Biochemist: The target is a polymerase nucleotidyl transferase domain-containing protein.

Target sequence: MAAADEILSSIKSQVLAVVPGAKVLLFGSRAYGVPTSESDWDILILTEQPVDSAIKKNIHTNLFPLSVKIGAFINTLTVQKDDWENNPSYYSLHQTVKSRMVQA

Starting minibinder: MELEELEKEIEKIESKKNLNPEDKRKLDFFKKFVKRLERKLKSIKKSDSPDAPYKLKRLKEQKDWLKFRVRLLAERVSQ

Predicted complex (target, then binder):
Amino acid sequence: MAAADEILSSIKSQVLAVVPGAKVLLFGSRAYGVPTSESDWDILILTEQPVDSAIKKNIHTNLFPLSVKIGAFINTLTVQKDDWENNPSYYSLHQTVKSRMVQA
Amino acid sequence: MELEELEKEIEKIESKKNLNPEDKRKLDFFKKFVKRLERKLKSIKKSDSPDAPYKLKRLKEQKDWLKFRVRLLAERVSQ
Repeated sequence: MAAADEILSSIKSQVLAVVPGAKVLLFGSRAYGVPTSESDWDILILTEQPVDSAIKKNIHTNLFPLSVKIGAFINTLTVQKDDWENNPSYYSLHQTVKSRMVQA
Repeated sequence: MELEELEKEIEKIESKKNLNPEDKRKLDFFKKFVKRLERKLKSIKKSDSPDAPYKLKRLKEQKDWLKFRVRLLAERVSQ
């Protein structure tokens, strides 16, 4: 039984192993669309700590086996909470996802 | 951008005779992922959206991670 909730829980576990305390949110078709079994998993990761390339690499490394196992792409966006809230670069994405994200 | 070169690297690995079942699953995933990235790149290039530069940066990161994984598999099967 690889229900969507179980897959999302696995994603959360792998992300939290790299960035404890992060908020993990699902957006895109699996949150508020009509997904297929091959639809991407679009994941927003809001961290307390600054985000660098090492954190991004480690998250990708932890999620890669799961991506292969489920046969679907897990697309992560990792952003520090303050940056997400205050950086104008994320304004368009903010409007797209608004209150439709699902907390993992 | 090197998606065409990445496709050729994947084909080269696929031609090797020492592939185990896990290797084959990874190759199948890599082929799907490359096609997905190609479609996304074409879509972004035709977009006038204000977030297109951000989406392009994200796509380049995904491509770089795929290249890294393809090279790791290539090294393993070349031993």

Structural biologist: All the structures and outcomes here are computed, with each effect judged at a predicted interface rather than measured.

Biochemist: The first trial is R58T, in the binder's third helix. What happens?

Structural biologist: It is a poorer predicted binder than the starting design, our incumbent. Arg58 forms a salt bridge with the target's Asp42. Threonine is short and uncharged, so it cannot replace that pairing, and the variant has no reliable placement on the target.

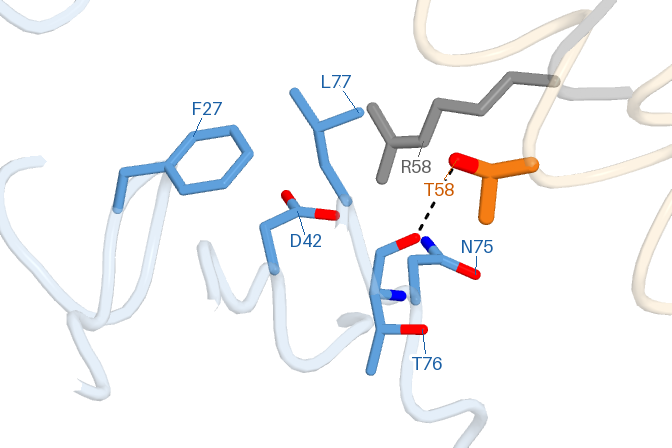
R58T beside the target's Asp42, Asn75 and Leu77, with the old side chain in gray, the new one in orange and target residues in blue. These views use one predicted model apiece and draw its polar contacts as dashes; only those that persist from model to model count as bonds in the text.

Biochemist: What about Q62I, a turn along the same helix?

Structural biologist: That also gives a poorer predicted binder. Gln62 hydrogen-bonds to Asn75 on a target strand, which an isoleucine side chain cannot do. The modelled complex becomes uncertain, so the lost bond is only a plausible cause.

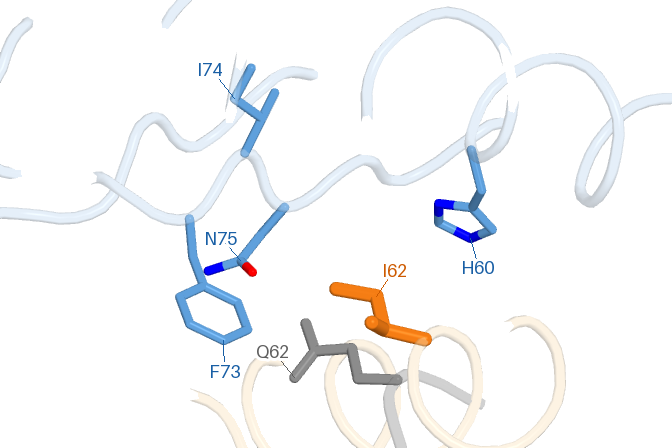
Q62I with the target's Phe73, Ile74 and Asn75.

Biochemist: And R36L, in the second helix?

Structural biologist: The variant is a far poorer predicted binder. Arg36 pairs with the target's Asp40 and lies against its Phe73, both in loops. Leucine keeps some hydrocarbon but gives up the charge and reach, and no dependable pose emerges. This design appears to lean heavily on the arginine.

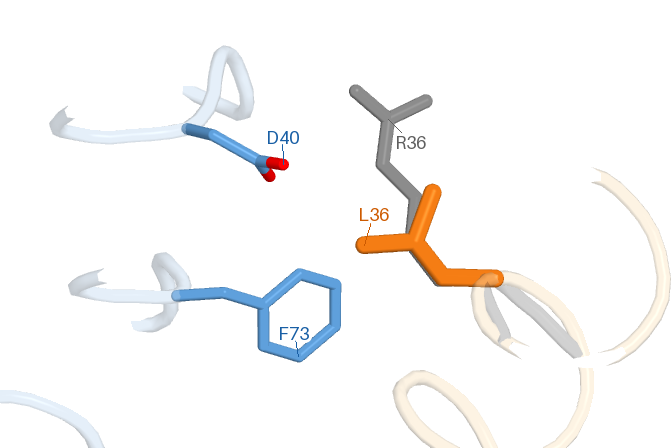
R36L, with the variant laid onto the earlier design's pose, near the target's Asp40 and Phe73.

Biochemist: How does K40V fare?

Structural biologist: It comes out a poorer predicted binder. The binder's Lys40 makes a salt bridge with the target's Asp40, and with valine the docking is unclear. The missing charge could matter, but so could valine's branched shape, which is ill suited to helices.

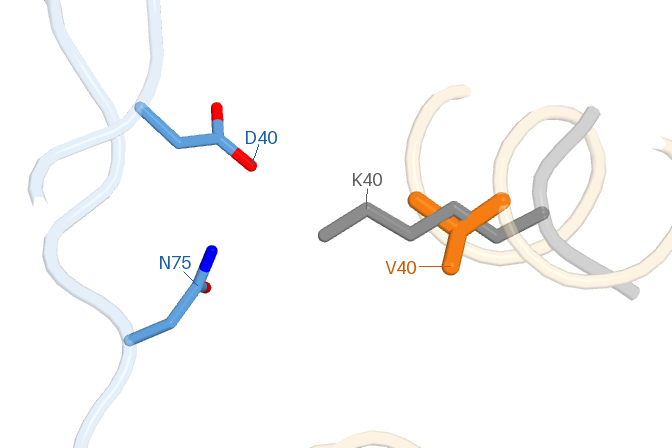
K40V alongside the target's Asp40 and Asn75.

Biochemist: What does Q62L do?

Structural biologist: It makes a far poorer predicted binder, again without a trustworthy pose. Leucine suits a helix better than isoleucine does, yet neither can hydrogen-bond to the target's Asn75. That points to a need for a polar side chain here.

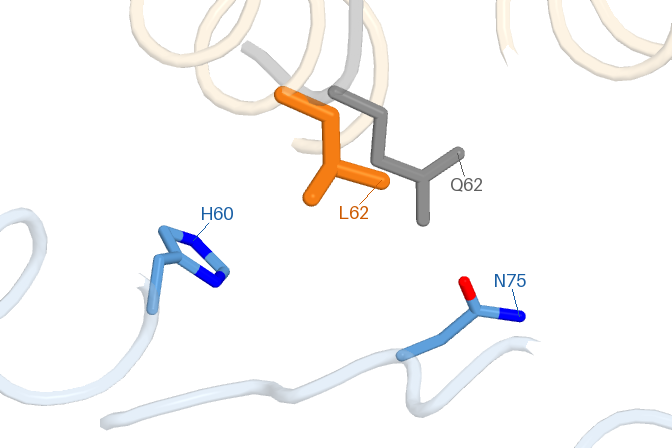
Q62L with the target's His60 and Asn75.

Biochemist: Next is R69Q, in the third helix.

Structural biologist: A poorer predicted binder results. Arg69 hydrogen-bonds to Thr61 and rests against Phe64 on a target helix. Glutamine can still form hydrogen bonds, but it is shorter and may cover less of that surface. The prediction does not settle on an arrangement that would let me check.

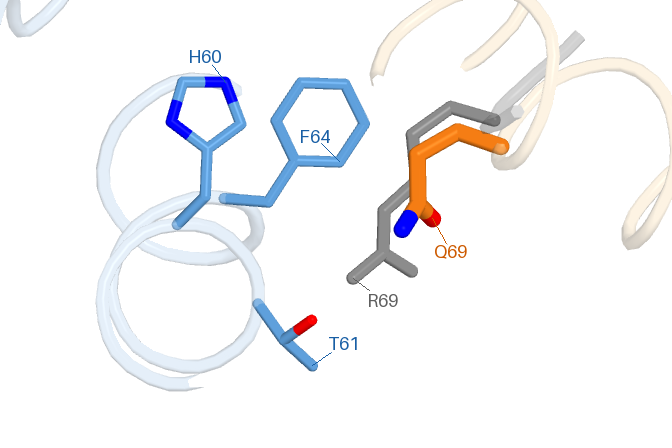
R69Q facing the target's His60, Thr61 and Phe64.

Biochemist: What comes of Q62H?

Structural biologist: This too is a poorer predicted binder. Histidine keeps the hydrogen bond to the target's Asn75, adds one to the backbone of Ile74 and touches Phe73. Those contacts don't explain the decline, but evidently being polar is not enough to match glutamine.

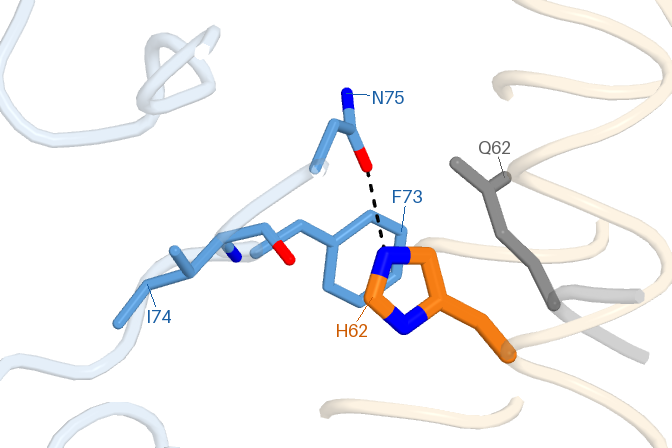
Q62H next to the target's Phe73, Ile74 and Asn75.

Biochemist: And W65A, also in the third helix?

Structural biologist: Alanine there makes a poorer predicted binder. Trp65 spreads its rings over the target's Lys56, Lys57 and His60, and an aromatic face is a good partner for lysine chains and a histidine ring. A methyl group presumably leaves that patch bare, and the binder's position becomes doubtful.

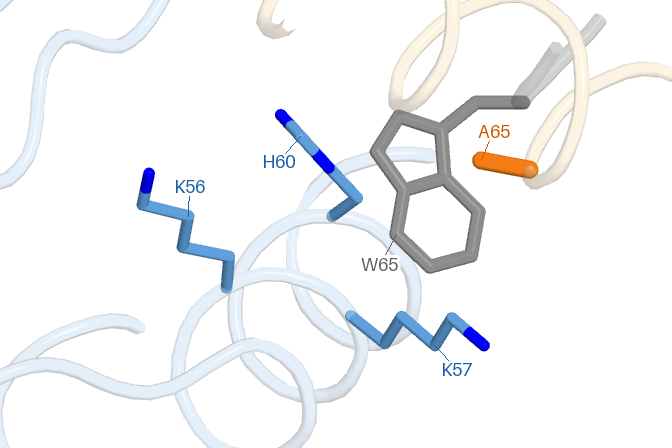
W65A with the target's Lys56, Lys57 and His60.

Biochemist: How about K32Q, in the second helix?

Structural biologist: It is a poorer predicted binder than the incumbent. Lys32 only grazes the target's Glu38 and Phe73, yet the glutamine variant cannot be placed with confidence. Such faint contacts hardly account for that, although a positive charge near the acidic loop may help from a distance.

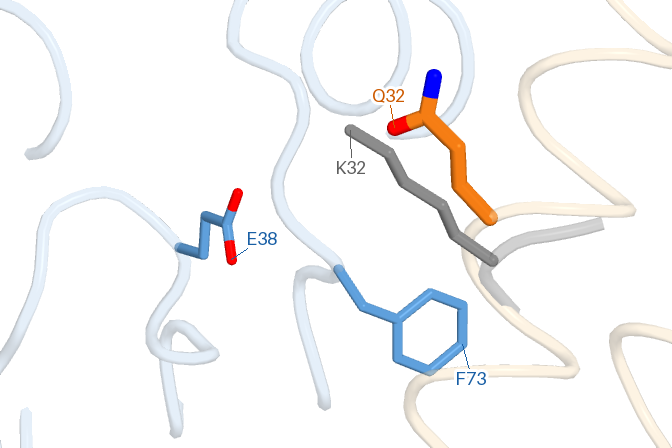
K32Q near the target's Glu38 and Phe73.

Biochemist: What happens with its neighbor, in F33L?

Structural biologist: Predicted binding is about unchanged, and the incumbent stays. Leucine sits against the target's Phe73 just as Phe33 does, so an aromatic ring seems unnecessary. Elsewhere, the binder's Phe29 trades Phe64 for Ala72, Leu37 meets Phe73, and Arg39 pairs with Glu38. Meanwhile its Tyr54 leaves Leu77 and its Trp65 leaves Lys57. The gains and losses may simply cancel.

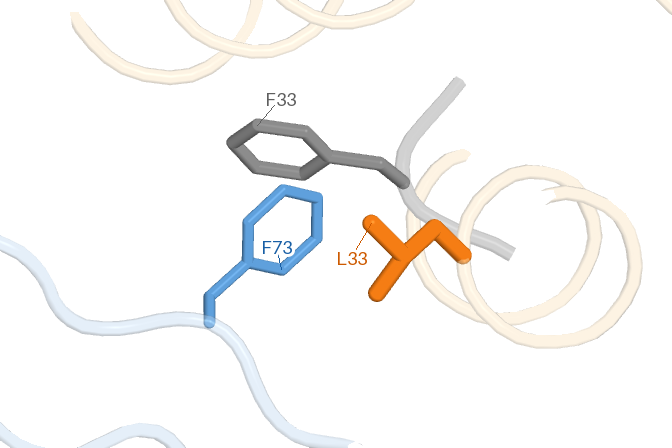
F33L against the target's Phe73.

Biochemist: And the same substitution a turn earlier, F29L?

Structural biologist: Here we get a poorer predicted binder. Phe29 covers a mostly nonpolar patch made of the target's Phe64, Ser67, Val68 and Phe73. Leucine is probably too small to span it, though no firm pose is available to show that.

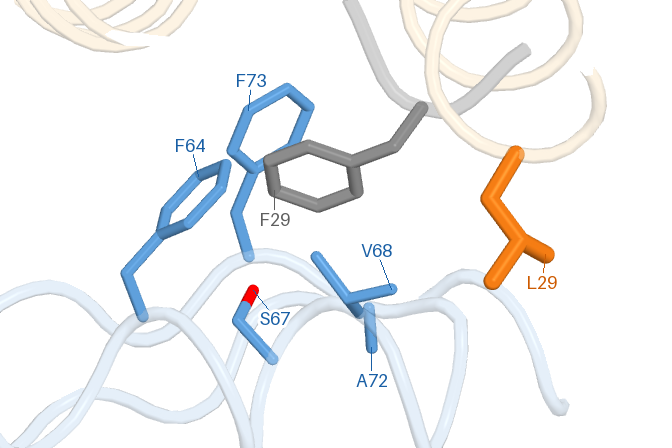
F29L with the target's Phe64, Ser67, Val68 and Phe73.

Biochemist: What does a charge reversal, K40D, do?

Structural biologist: The design is an equally good predicted binder, more or less, so the incumbent stands. The salt bridge to the target's Asp40 disappears, and the binder's new aspartate makes no lasting contact. That bridge therefore looks dispensable, and the setback with valine more likely reflects its shape or nonpolar character.

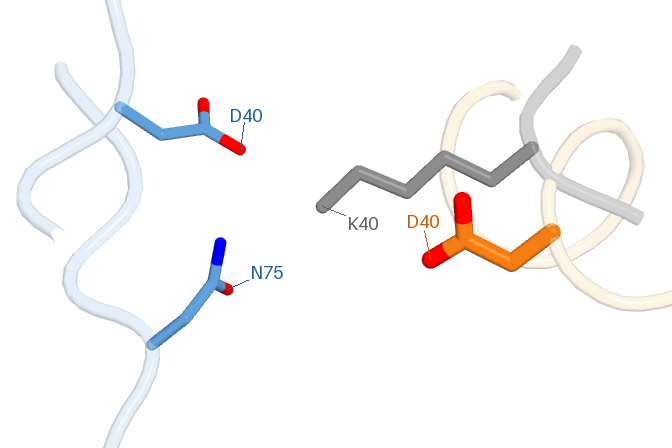
K40D near the target's Asp40 and Asn75.

Biochemist: How does R58F turn out?

Structural biologist: It is a poorer predicted binder, with an unresolved docking position. Phenylalanine supplies the bulk that threonine lacks, but it cannot pair with the target's Asp42 either. Together, the two edits suggest that arginine's charge is what counts.

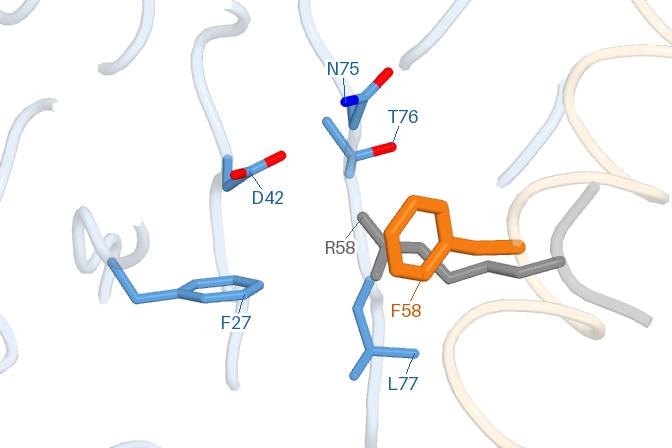
R58F among the target's Phe27, Asp42, Asn75 and Leu77.

Biochemist: And phenylalanine further along that helix, R69F?

Structural biologist: That is a far better predicted binder, and it becomes the incumbent. The hydrogen bond from Arg69 to the target's Thr61 goes, but the ring settles against His60, Thr61 and Phe64. The binder's Trp65 also gains a hydrogen bond to His60, while its Tyr54 loses touch with Leu77. Given the glutamine result, I infer that this stretch of target helix rewards broad nonpolar cover more than a polar partner.

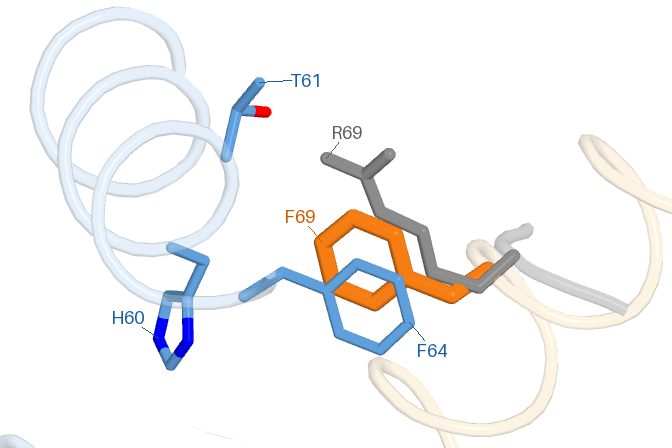
R69F against the target's His60, Thr61 and Phe64.

Biochemist: With Phe69 carried forward, what does F33M do?

Structural biologist: It gives a better predicted binder and takes over as the incumbent. Where Phe33 touches the target's Phe73, Met33 reaches Ala72 as well. The binder's Leu37 also comes against Phe73, and its Arg36 now lies along Glu38 and forms a salt bridge with it. A slender, flexible side chain may let the second helix fit this loop more closely.

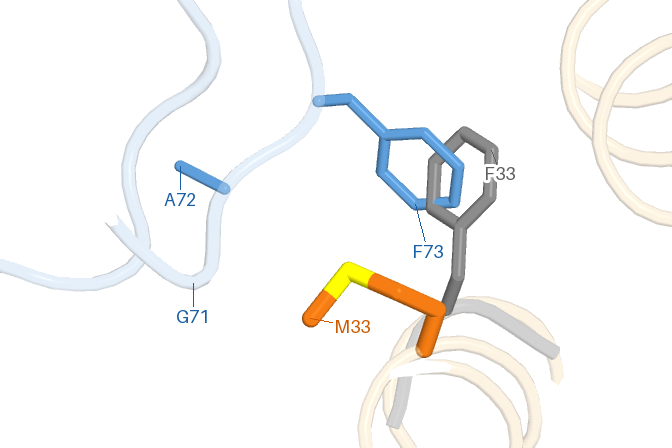
F33M with the target's Gly71, Ala72 and Phe73.

Biochemist: Now L72E, on the design carrying both Met33 and Phe69.

Structural biologist: It is neither a better nor a poorer predicted binder to any real extent, and the edit is not kept. Position 72 in the binder's third helix makes no consistent contact with the target as either leucine or glutamate, which probably explains the indifference.

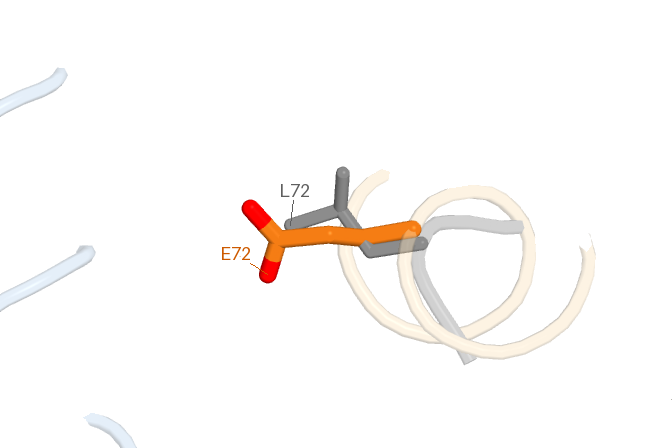
L72E, with no target residue close enough to be drawn.

Biochemist: What about K32R?

Structural biologist: The variant is level with the incumbent as a predicted binder, so lysine stays. In this design Lys32 just brushes the target's Gly71, and arginine does the same. Both are positive, which fits the idea that charge helps here, though the glutamine result comes from an earlier design.

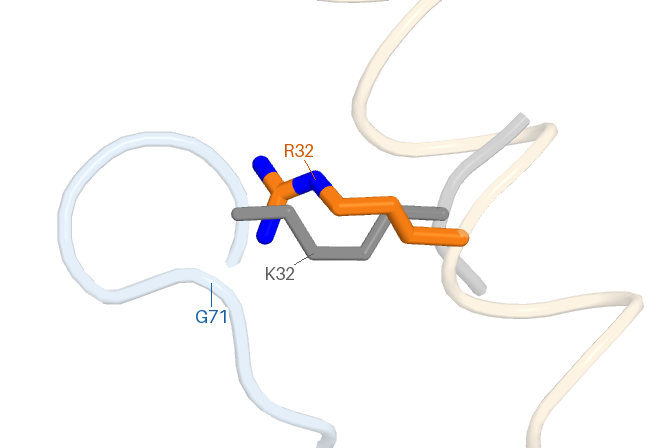
K32R beside the target's Gly71.

Biochemist: What does R36L do when made on this incumbent?

Structural biologist: This time it is a comparable predicted binder, and the incumbent remains. Arg36 gives up its packing and salt bridge with the target's Glu38, along with a hydrogen bond to the Gly71 backbone. Leucine leans on Phe73 instead, and the binder's Lys32 takes over the bond to Gly71. The same edit is very costly in the starting design, so Phe69 and Met33 together may make the interface less dependent on this arginine.

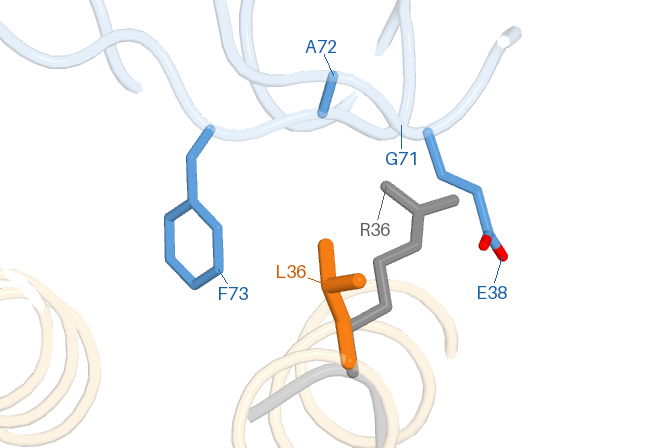
R36L with the target's Glu38, Gly71 and Phe73.

Biochemist: And M33L?

Structural biologist: Leucine makes a poorer predicted binder than methionine. It keeps the contact with the target's Phe73 but loses Ala72, which the binder's Phe29 picks up. The binder's Arg36 shifts from Glu38 and Gly71 to Ser39 and Asp40, and its Arg58 loses the salt bridge to Asp42. Leucine roughly matches phenylalanine in the earlier trial, and methionine beats both, so its unbranched reach is the likely advantage.

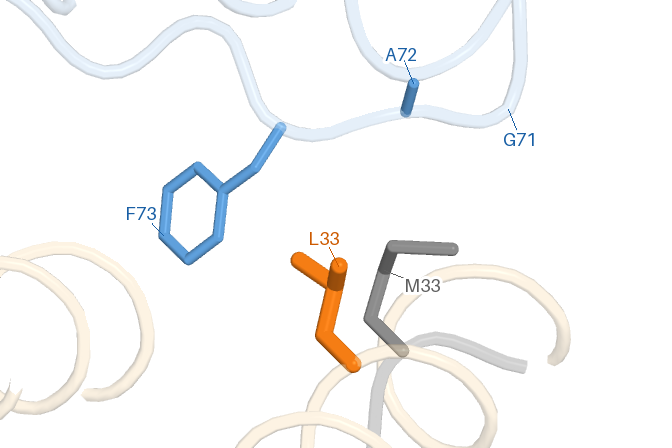
M33L with the target's Gly71, Ala72 and Phe73.

Biochemist: Which design is best overall?

Structural biologist: The one carrying R69F and F33M. It is a far better predicted binder than the start, and its interface is modelled with confidence.

Final sequence: MELEELEKEIEKIESKKNLNPEDKRKLDFFKKMVKRLERKLKSIKKSDSPDAPYKLKRLKEQKDWLKFFVRLLAERVSQ

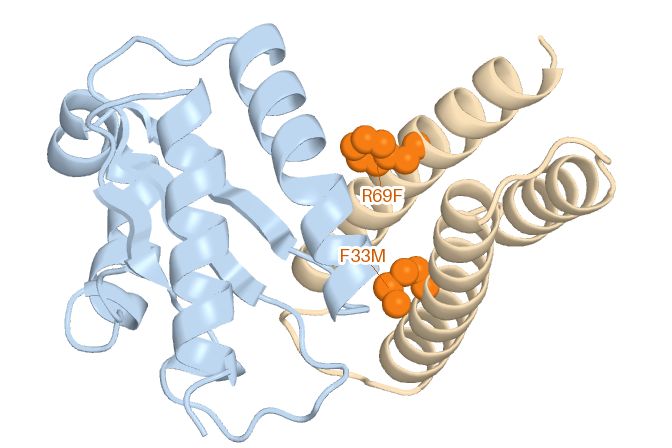
The whole final complex, with the target in pale blue, the binder in pale orange and the side chains that differ from the start as orange spheres.

Biochemist: So what does this target want from a binder?

Structural biologist: The predictions favor large aromatic side chains along the target helix. The binder's Phe69 covers His60, Thr61 and Phe64, its Trp65 covers Lys57 and His60, and its Phe29 covers Phe64, Ser67 and Val68. The binder's Lys26, Phe30 and Phe68 also touch this helix, but no trial tests them. Against the target's Ala72 and Phe73, a flexible methionine at binder position 33 does best, with Leu37 alongside.

At the target's strands, the predictions favor specific polar partners: the binder's Arg58 for Asp42 and its Gln62 for Asn75. A positive residue at binder position 32 also seems useful. There is more freedom elsewhere in the binder, since position 40 accepts aspartate, position 72 accepts glutamate, and position 36 accepts leucine once Phe69 and Met33 are present.

The predictions argue against shrinking the binder's Phe29 or Trp65, removing the charge at 32 or 58, and replacing Gln62 with an aliphatic residue or histidine. They also disfavor valine at 40, glutamine at 69 and leucine in place of Met33.